# A nanobody interface on an SprT-like domain

The target was an SprT-like domain-containing protein, possibly represented here by a single domain, and the binder was a 116-residue nanobody.

Target sequence: MNSPVETPYGAKVAFIRSRTAWATLFGEKPAEGVYGLCDWSGDTVCVGVFRGGLQTLCHECVHAALFILDGAGVDVTESNGEPLAYLTDFLFGKGRHALWATRACRPA

Starting nanobody: QVQLVESGGGLVQPRGSLRLSCAASGFNIAFGRVSWYRQAPGKEREMVSTIYAAEGVTNYSDSVKGRFTISRDNAKNTVYLHMNSLKPEDTAVYYCNARYPGENPWGQGTQVTVSS

This is the structural model for those sequences.
């Protein structure tokens, strides 16, 4: 499990690829068909990406951003959704680096 | 105040069915993970089923897969556990639990007894 990422809302985010590491934290192993999960552990939102690569990461980052903004009392329907959009973008960039750092490629 | 209230437990015959309810107040059930746990006398509390926020991804322990179904009704702020093909080993107090920032509320539990 990589070191948690700080957010401007006080919550932290950790990115996890291992279903076994997830089970250690949460007491239940994700089913084999589950691509990703998002859940709180204390002040940290854990984002699991077990299958489906970057599409799953993107999907779970939306959930993580929603969890964080709800916990901070931010109404995601206000401000044209910009807090959700920016936090999702930020988390996706951090998650891609944390889980795929050795696979990073420059755009063509 | 965040609260969970279970209901729907009872005495049922083997191979019977039962629906448990976990009604939430003080938080939006769509933004939290909700799990059903059970505890038989003399045993540790064990996870039965989980429904995750937003899309309702579900997870089941091996002992209940194919027999139990967890679901959520956001309009009623309630999570259900539909239990089918019940066995004597399903006898336990069933608890619901939510993971919510700052609080991990538990319900008081509802007894399910499977015996003839």
């Amino acid at each position: 499990m990589n070191s948690p990422v700080e957010t401007p809302y006080g919550a932290k985010v950790a990115f996890i690829r291992s279903r076994t590491a997830w089970a250690t934290l949460f007491g239940e192993k994700p089913a084999e068909g589950v691509y990703g999960l998002c859940d709180w552990s204390g002040d940290t939102v854990c984002v699991g990406v077990f299958r489906g690569g970057l599409q799953t990461l993107c999907h779970e980052c939306v959930h993580a951003a929603l969890f964080i903004l709800d916990g901070a009392g931010v109404d995601v329907t206000e401000s044209n959704g910009e807090p959700l959009a920016y936090l999702t973008d930020f988390l996706f960039g951090k998650g891609r680096h944390a889980l795929w750092a050795t696979r990073a490629c420059r755009p063509a | 105040q965040v609260q969970l209230v279970e209901s729907g437990g009872g005495l049922v015959q083997p191979r019977g069915s039962l629906r448990l309810s976990c009604a939430a107040s003080g938080f939006n059930i769509a933004f939290g993970r909700v799990s059903w746990y059970r505890q038989a006398p003399g045993k540790e509390r064990e996870m039965v089923s989980t429904i995750y926020a937003a899309e309702g991804v579900t997870n089941y322990s091996d002992s209940v897969k194919g027999r139990f179904t967890i679901s959520r009704d956001n309009a009623k702020n309630t999570v259900y556990l539909h239990m089918n093909s019940l066995k004597p080993e399903d006898t336990a107090v069933y608890y619901c639990n939510a993971r919510y920032p700052g609080e991990n509320p538990w319900g008081q539990g509802t007894q399910v007894t499977v015996s003839s």

The site comprised a stretch of strand from Gly36 to Trp40, helical surfaces around Phe26 and from Glu60 to Gly71, and neighbouring strand and loop residues. Numbering runs sequentially along each chain and follows no antibody scheme. All structures and effects on binding were computed, not measured, and reflect how a structure prediction model judged the interface. Each round made replacements in the nanobody and compared the result with the working design, the best one so far.

## The three CDR loops

Round 1 combined F31W in CDR1 with Y52A and V57T in CDR2, and was predicted to destabilize the complex. Neither the starting nanobody nor this variant could be placed reliably on the target, so no contact explained the result.

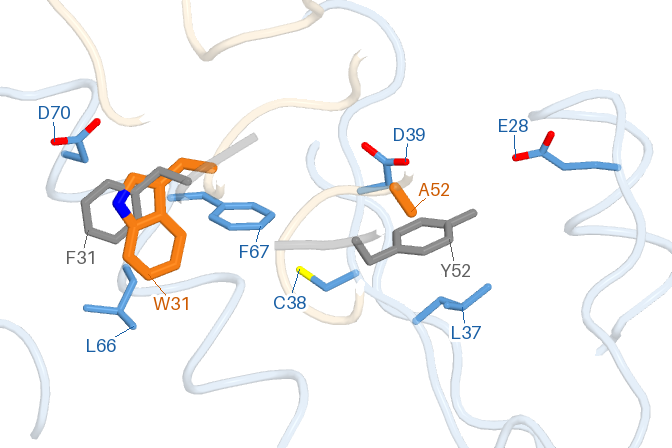
F31W and Y52A near target Leu37, Asp39 and Phe67, with old side chains in gray, new ones in orange and target residues in blue. Throughout, dashed lines are the polar contacts of just the one model drawn; the text counts only contacts that most of the models share.

In round 2, Y52D and the CDR3 replacement R99W were also predicted to be destabilizing. They added an acid and removed a base, but the binding mode remained uncertain.

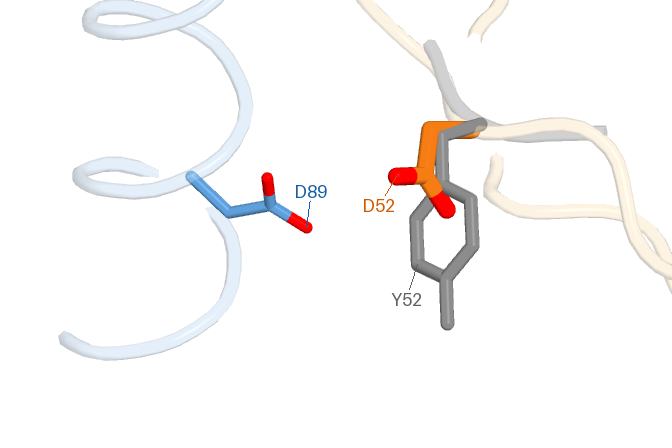
Y52D near target Asp89, with the old binder laid onto the new pose.

Round 3 paired F31I with Y100H and lowered the predicted stability. Two aromatic side chains became smaller, again without a dependable pose.

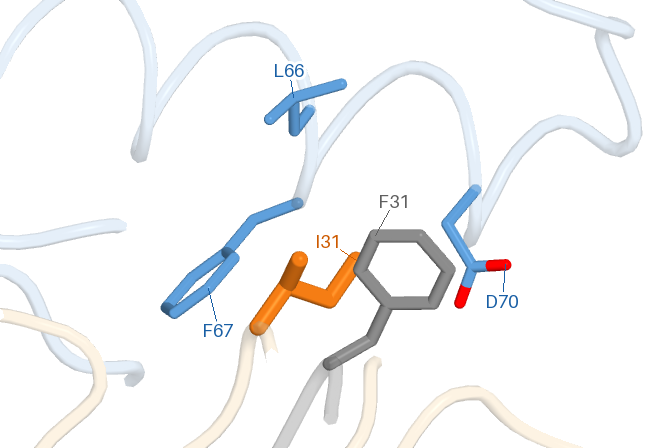
F31I beside target Leu66, Phe67 and Asp70.

For F31V and A54V, in round 4, the prediction was likewise destabilization. Putting branched hydrophobic residues in CDR1 and CDR2 left the nanobody's position unresolved.

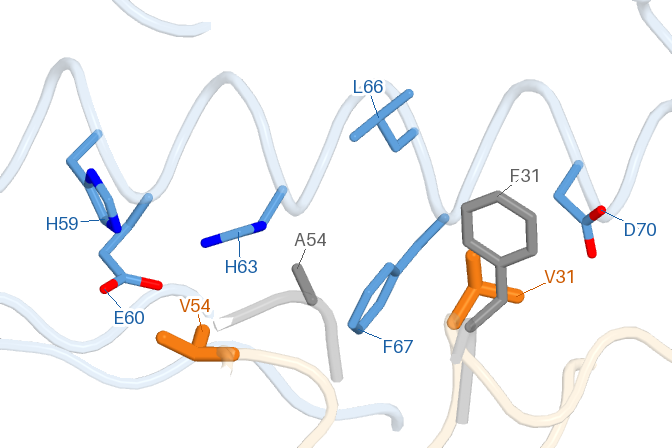
F31V and A54V with target Glu60, His63, Leu66 and Phe67.

Round 5 altered all three loops through R33H, Y52I and Y100N, giving a complex modelled as less stable. No trustworthy contacts emerged.

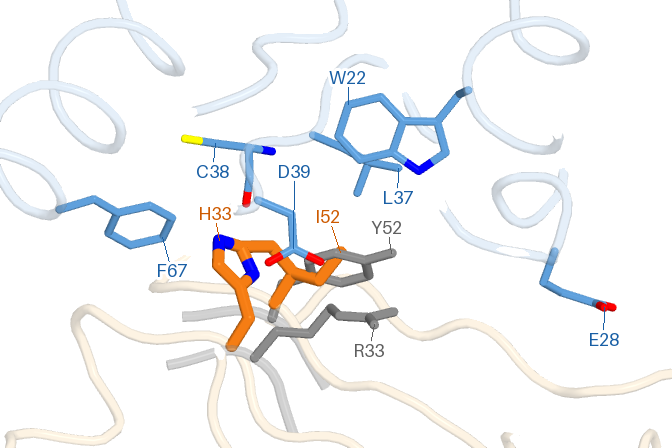
Y52I and R33H near target Trp22, Glu28, Leu37 and Asp39.

R33K and Y52D, in round 6, were predicted to destabilize the complex. Lysine preserved the positive charge at position 33, but the docking stayed ambiguous.

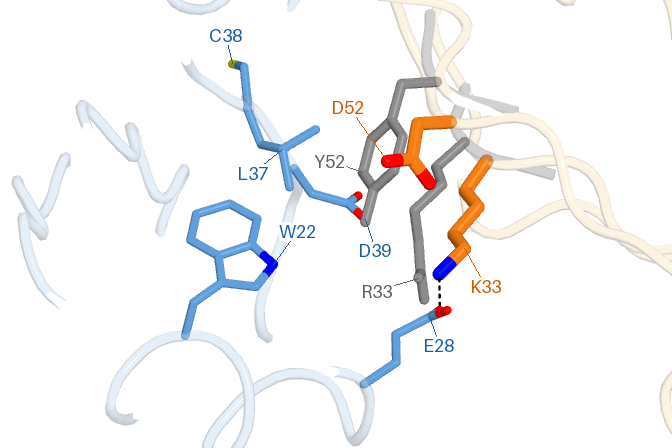
Y52D and R33K with target Trp22, Glu28, Leu37 and Asp39.

Round 7 joined R33K to E55L, and predicted stability fell. This variant also lacked a convincing pose, and the starting sequence remained the working design.

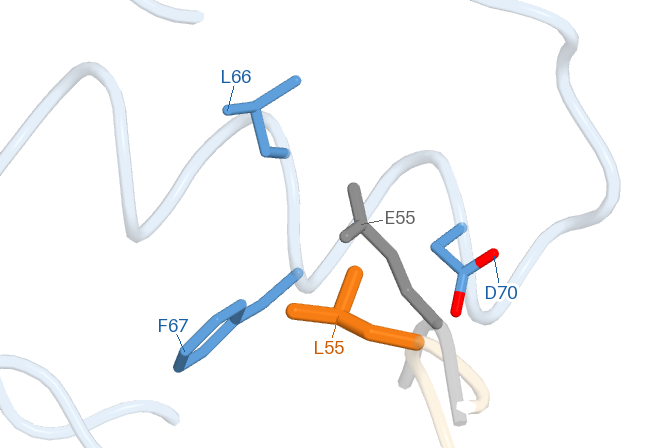
E55L near target Leu66, Phe67 and Asp70, with the old binder laid onto the new pose.

## The Gly36 to Asp43 segment and its flanks

Round 8 introduced V57Y and P101R, which were predicted to stabilize the complex greatly. A well-defined pose appeared, with the binder's Tyr57 resting against target Val34 and Leu37. In CDR3, Arg101 lay against target Ala11 and Trp40, hydrogen-bonded to the backbone of Tyr9 and formed a salt bridge with Asp43. Arginine can offer both a packing surface and a charged tip, which plausibly suited this mixed patch, although neither replacement was tested alone. Both entered the working design.

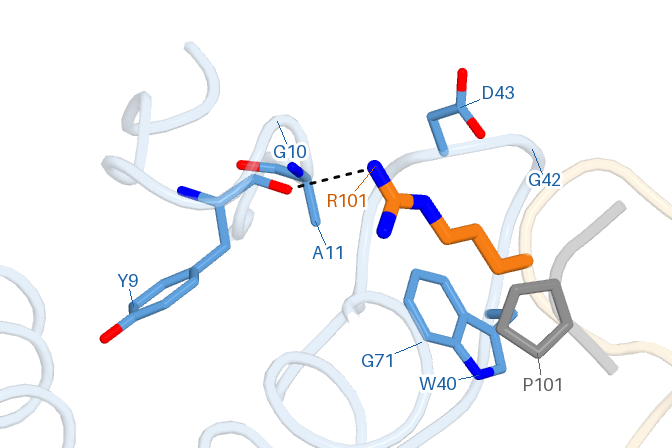
P101R among target Tyr9, Ala11, Trp40 and Asp43.

In round 9, Y52E and A53N were predicted to destabilize the complex. The binder's Tyr52 had hydrogen-bonded to target Glu28 and packed against Leu37. Glutamate kept the packing but exchanged the hydrogen bond for a close approach of like charges, a likely penalty. Asn53 met target Phe67, as alanine had.

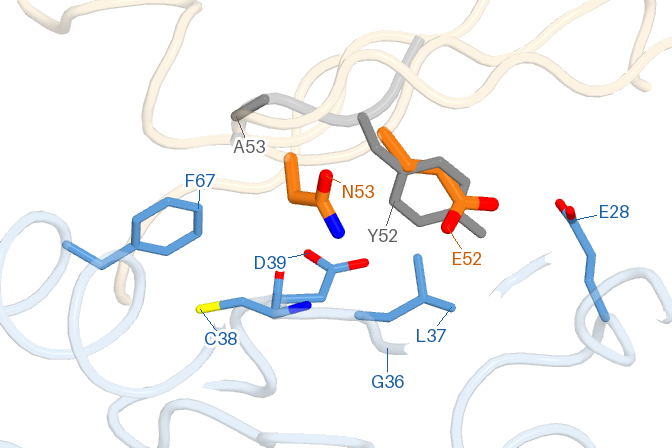
Y52E and A53N with target Glu28, Leu37, Asp39 and Phe67.

Predicted stability also declined with Y57D and G102D in round 10. The binder's Asp57 only grazed target Val34 and Leu37, nonpolar residues poorly suited to a carboxylate. Asp102 lost the backbone hydrogen bond that glycine had made with target Gly42. Binder Arg33 also took over from Arg99 as the salt-bridge partner of target Asp39, so several changes could have contributed.

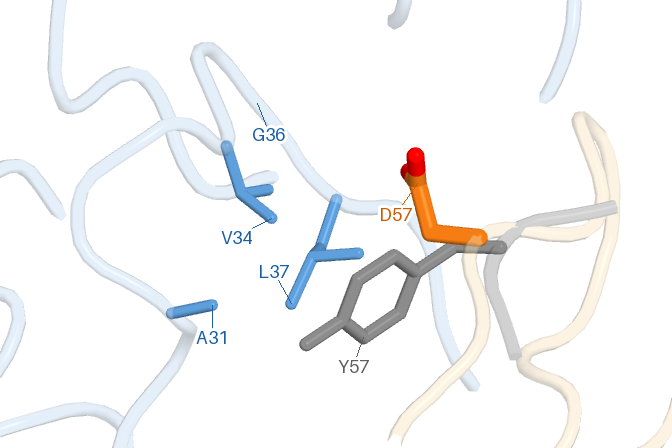
Y57D beside target Val34, Gly36 and Leu37.

Round 11, with F31L and Y100L, left predicted stability essentially unchanged and was not carried forward. The binder's Leu31 still packed against target Phe67 and Asp70, but lacked phenylalanine's contact with Leu66 and its backbone hydrogen bond to Trp40. Leu100 gave up tyrosine's hydrogen bond to target Asp70. A new salt bridge between binder Arg33 and target Asp39 may have compensated.

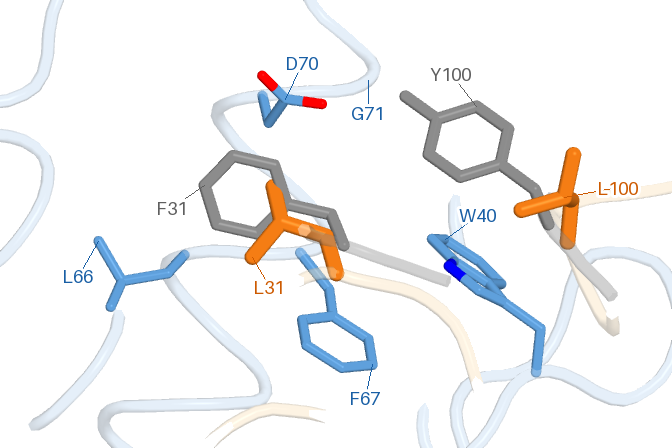
F31L and Y100L near target Trp40, Leu66, Phe67 and Asp70.

R33Q and Y52L, in round 12, were predicted to destabilize the complex severely. The binder's Arg33 had lain against target Asp39, and Tyr52 had engaged Glu28 and Leu37. With the charge and the hydroxyl both removed, no reliable pose survived. This suggested that at least one of the two residues helped to locate the nanobody on this acidic surface.

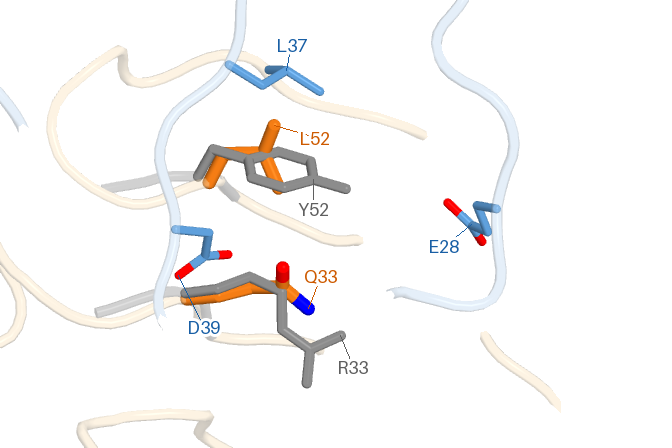
Y52L and R33Q with target Glu28, Leu37 and Asp39.

Round 13 tested R99K and R101G, with no appreciable effect on predicted stability, and the working design stood. Lys99 lost arginine's salt bridge to target Asp39 and most of its packing on Phe26 and Trp40, while Gly101 made only glancing contacts. Binder Arg33 picked up target Phe26 and Asp39, and binder Tyr100 packed on Trp40. Neighbouring residues could apparently cover for the two arginines.

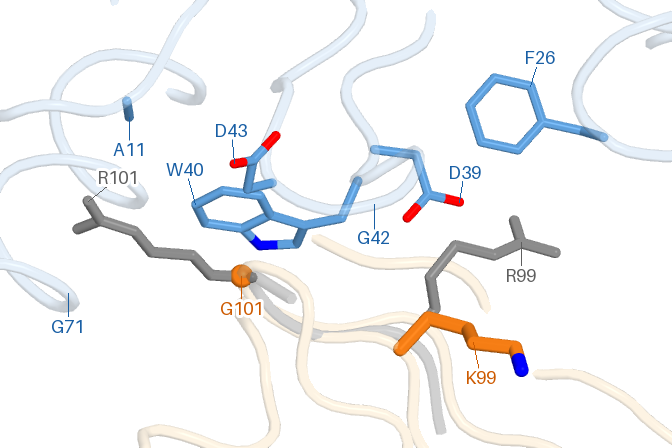
R101G and R99K with target Ala11, Phe26, Asp39, Trp40 and Asp43.

A large predicted destabilization followed E55D and R99E in round 14, and the pose became uncertain. The binder's Glu55 had already been close to the like charge of target Glu60, and aspartate retained that charge. Glu99 put an acid where arginine had paired with target Asp39. Repulsion there was a plausible cause, though it was not isolated.

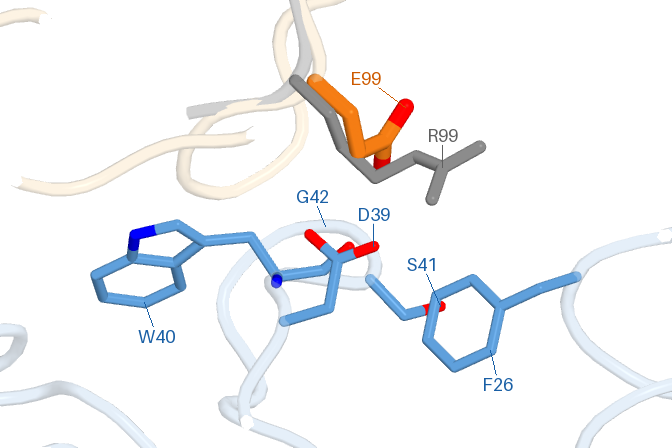
R99E near target Phe26, Asp39 and Trp40, with the variant laid onto the earlier design's pose.

Round 15 combined Y100L with G102N and was predicted to stabilize the complex. The binder's Asn102 preserved glycine's backbone hydrogen bond with target Gly42, packed against Gly42 and Asp43, and added a hydrogen bond to the Asp43 backbone. A neutral amide can bond to such a loop without bringing negative charge near its aspartate. Leu100 again surrendered the bond to target Asp70 and made little contact, and binder Phe31 lost its backbone bond to Trp40. The new contacts pointed to Asn102, but the replacements were judged, and kept, together.

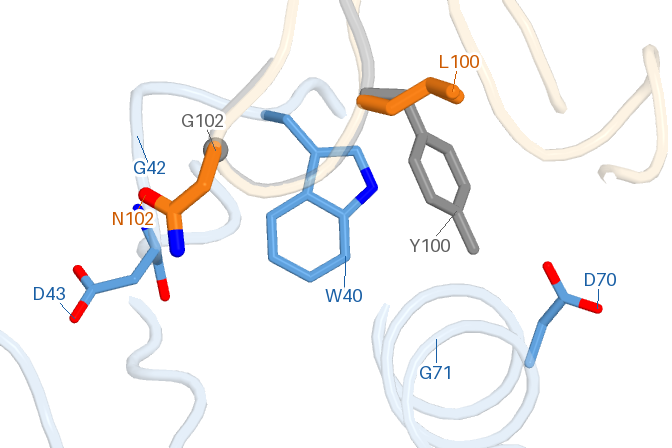
G102N and Y100L beside target Trp40, Gly42, Asp43 and Asp70.

## The Glu60 to Phe67 helix and the adjoining surface

In round 16, T50R and E55Y raised the predicted stability and joined the working design. The binder's Thr50 had scarcely reached target Glu28, whereas the longer arginine formed a salt bridge with it. Glu55 had hydrogen-bonded to target His59 but sat near the like charge of Glu60. Tyr55 instead hydrogen-bonded to Glu60 and the Cys38 backbone, and packed against Leu37, Glu60 and His63. Binder Tyr52 also gained a hydrogen bond to target Asp39. Both replacements appeared to complement the target's acids, and their shares could not be separated.

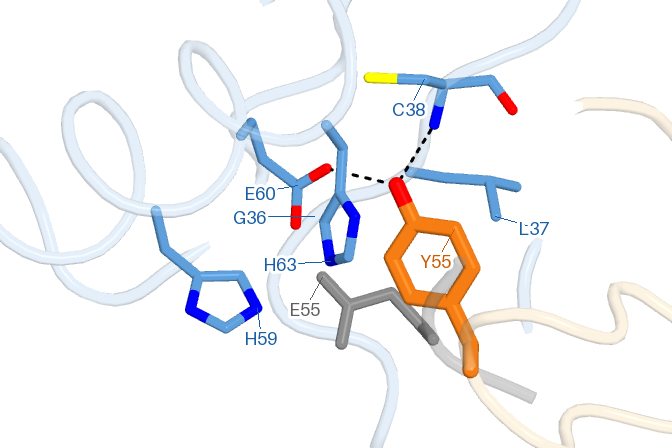
E55Y among target Leu37, Cys38, His59, Glu60 and His63.

A54M and Y57V, in round 17, made little difference to predicted stability and were not retained. The binder's Met54 packed against target His63, which alanine had only brushed. Val57 contacted target Val34 and Leu37 just as tyrosine had, suggesting that this patch did not require a ring.

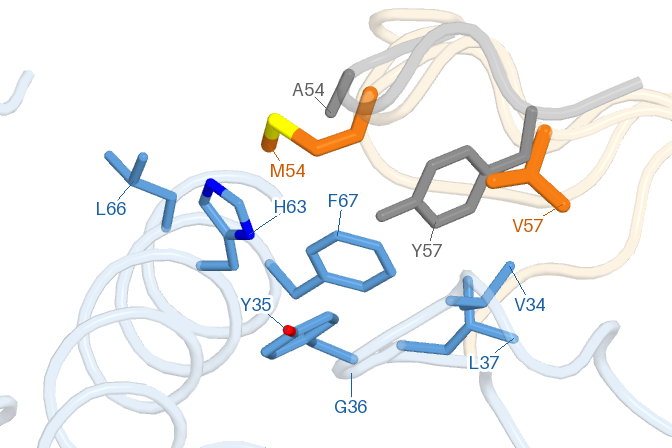
Y57V and A54M with target Val34, Leu37, His63 and Phe67.

Round 18 brought G32H and R101F, for which the predicted destabilization was large. The binder's Gly32 had lightly touched target Phe67, whereas histidine packed and hydrogen-bonded against Trp40. Phe101 kept arginine's packing on target Ala11 and Trp40 but lost its hydrogen bonds to the Tyr9 and Gly10 backbone. Binder Phe31 and Tyr52 also lost their bonds to target Trp40 and Asp39, respectively. Since glycine had been tolerated at position 101, the lost arginine bonds seemed an incomplete explanation, and the two new rings may have disturbed the fit around Trp40.

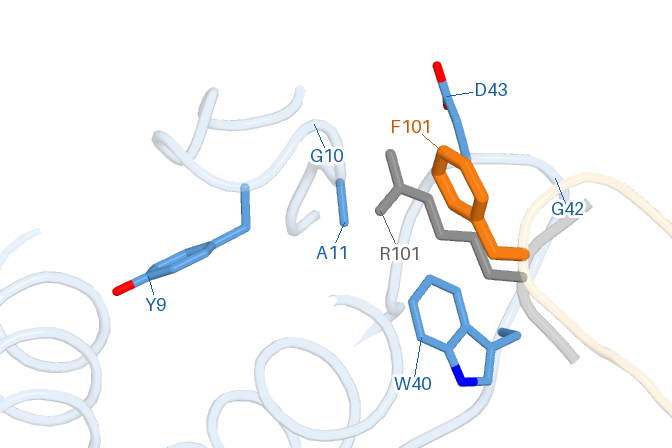
R101F beside target Tyr9, Gly10, Ala11, Trp40 and Asp43.

Round 19 combined A54M, Y57V and R99N, which were predicted to stabilize the complex and were kept. The binder's Met54 now reached target His63 and Phe67, and Val57 maintained the contacts with Val34 and Leu37. Asn99 lost arginine's packing on target Phe26 and Trp40, but hydrogen-bonded to Asp39 and retained the bond to the Trp40 backbone. Binder Arg33 assumed the salt bridge to target Asp39, while binder Arg50 traded its Glu28 salt bridge for a bond to the Phe26 backbone. Only R99N distinguished this variant from round 17, so it accounted for the gain in this background, perhaps by letting Asn99 and Arg33 share the target's aspartate.

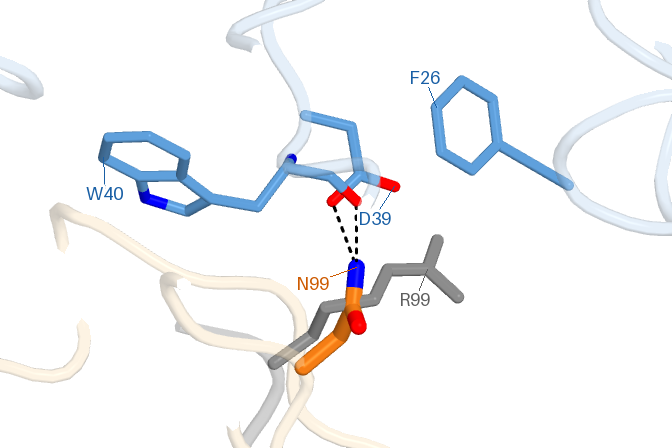
R99N with target Phe26, Asp39 and Trp40.

## The interface as a whole

The round 19 design was the best overall, with a confidently modelled interface and far greater predicted stability than the start. It carried T50R, A54M, E55Y, R99N, Y100L, P101R and G102N, with position 57 back at its original valine.

Final nanobody: QVQLVESGGGLVQPRGSLRLSCAASGFNIAFGRVSWYRQAPGKEREMVSRIYAMYGVTNYSDSVKGRFTISRDNAKNTVYLHMNSLKPEDTAVYYCNANLRNENPWGQGTQVTVSS

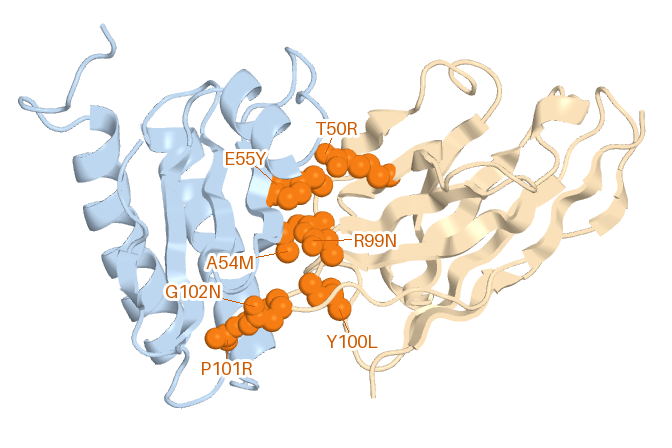
The final complex, with the target in pale blue, the binder in pale orange and side chains that differ from the start as orange spheres.

The predictions favored a binder that met the target's acids with bases and hydrogen-bond donors. Target Asp39 was served by binder Arg33, Tyr52 and Asn99, target Glu60 by Tyr55, and the region of target Phe26 and Glu28 by Arg50. In CDR3, they favored Arg101 against target Gly10, Ala11 and Trp40, although it was not indispensable, and a neutral amide at 102 along the Gly42 and Asp43 loop.

Nonpolar packing completed the modelled interface. Binder Phe31 covered target Leu66 and Phe67, Met54 lay across His63 and Phe67, and either valine or tyrosine at 57 suited Val34 and Leu37. With the caution that most replacements were tested in combination, the predictions argued against acids at binder positions 52, 55, 57, 99 and 102, against removing Arg33 and Tyr52 together, and against placing rings at both 32 and 101 beside target Trp40.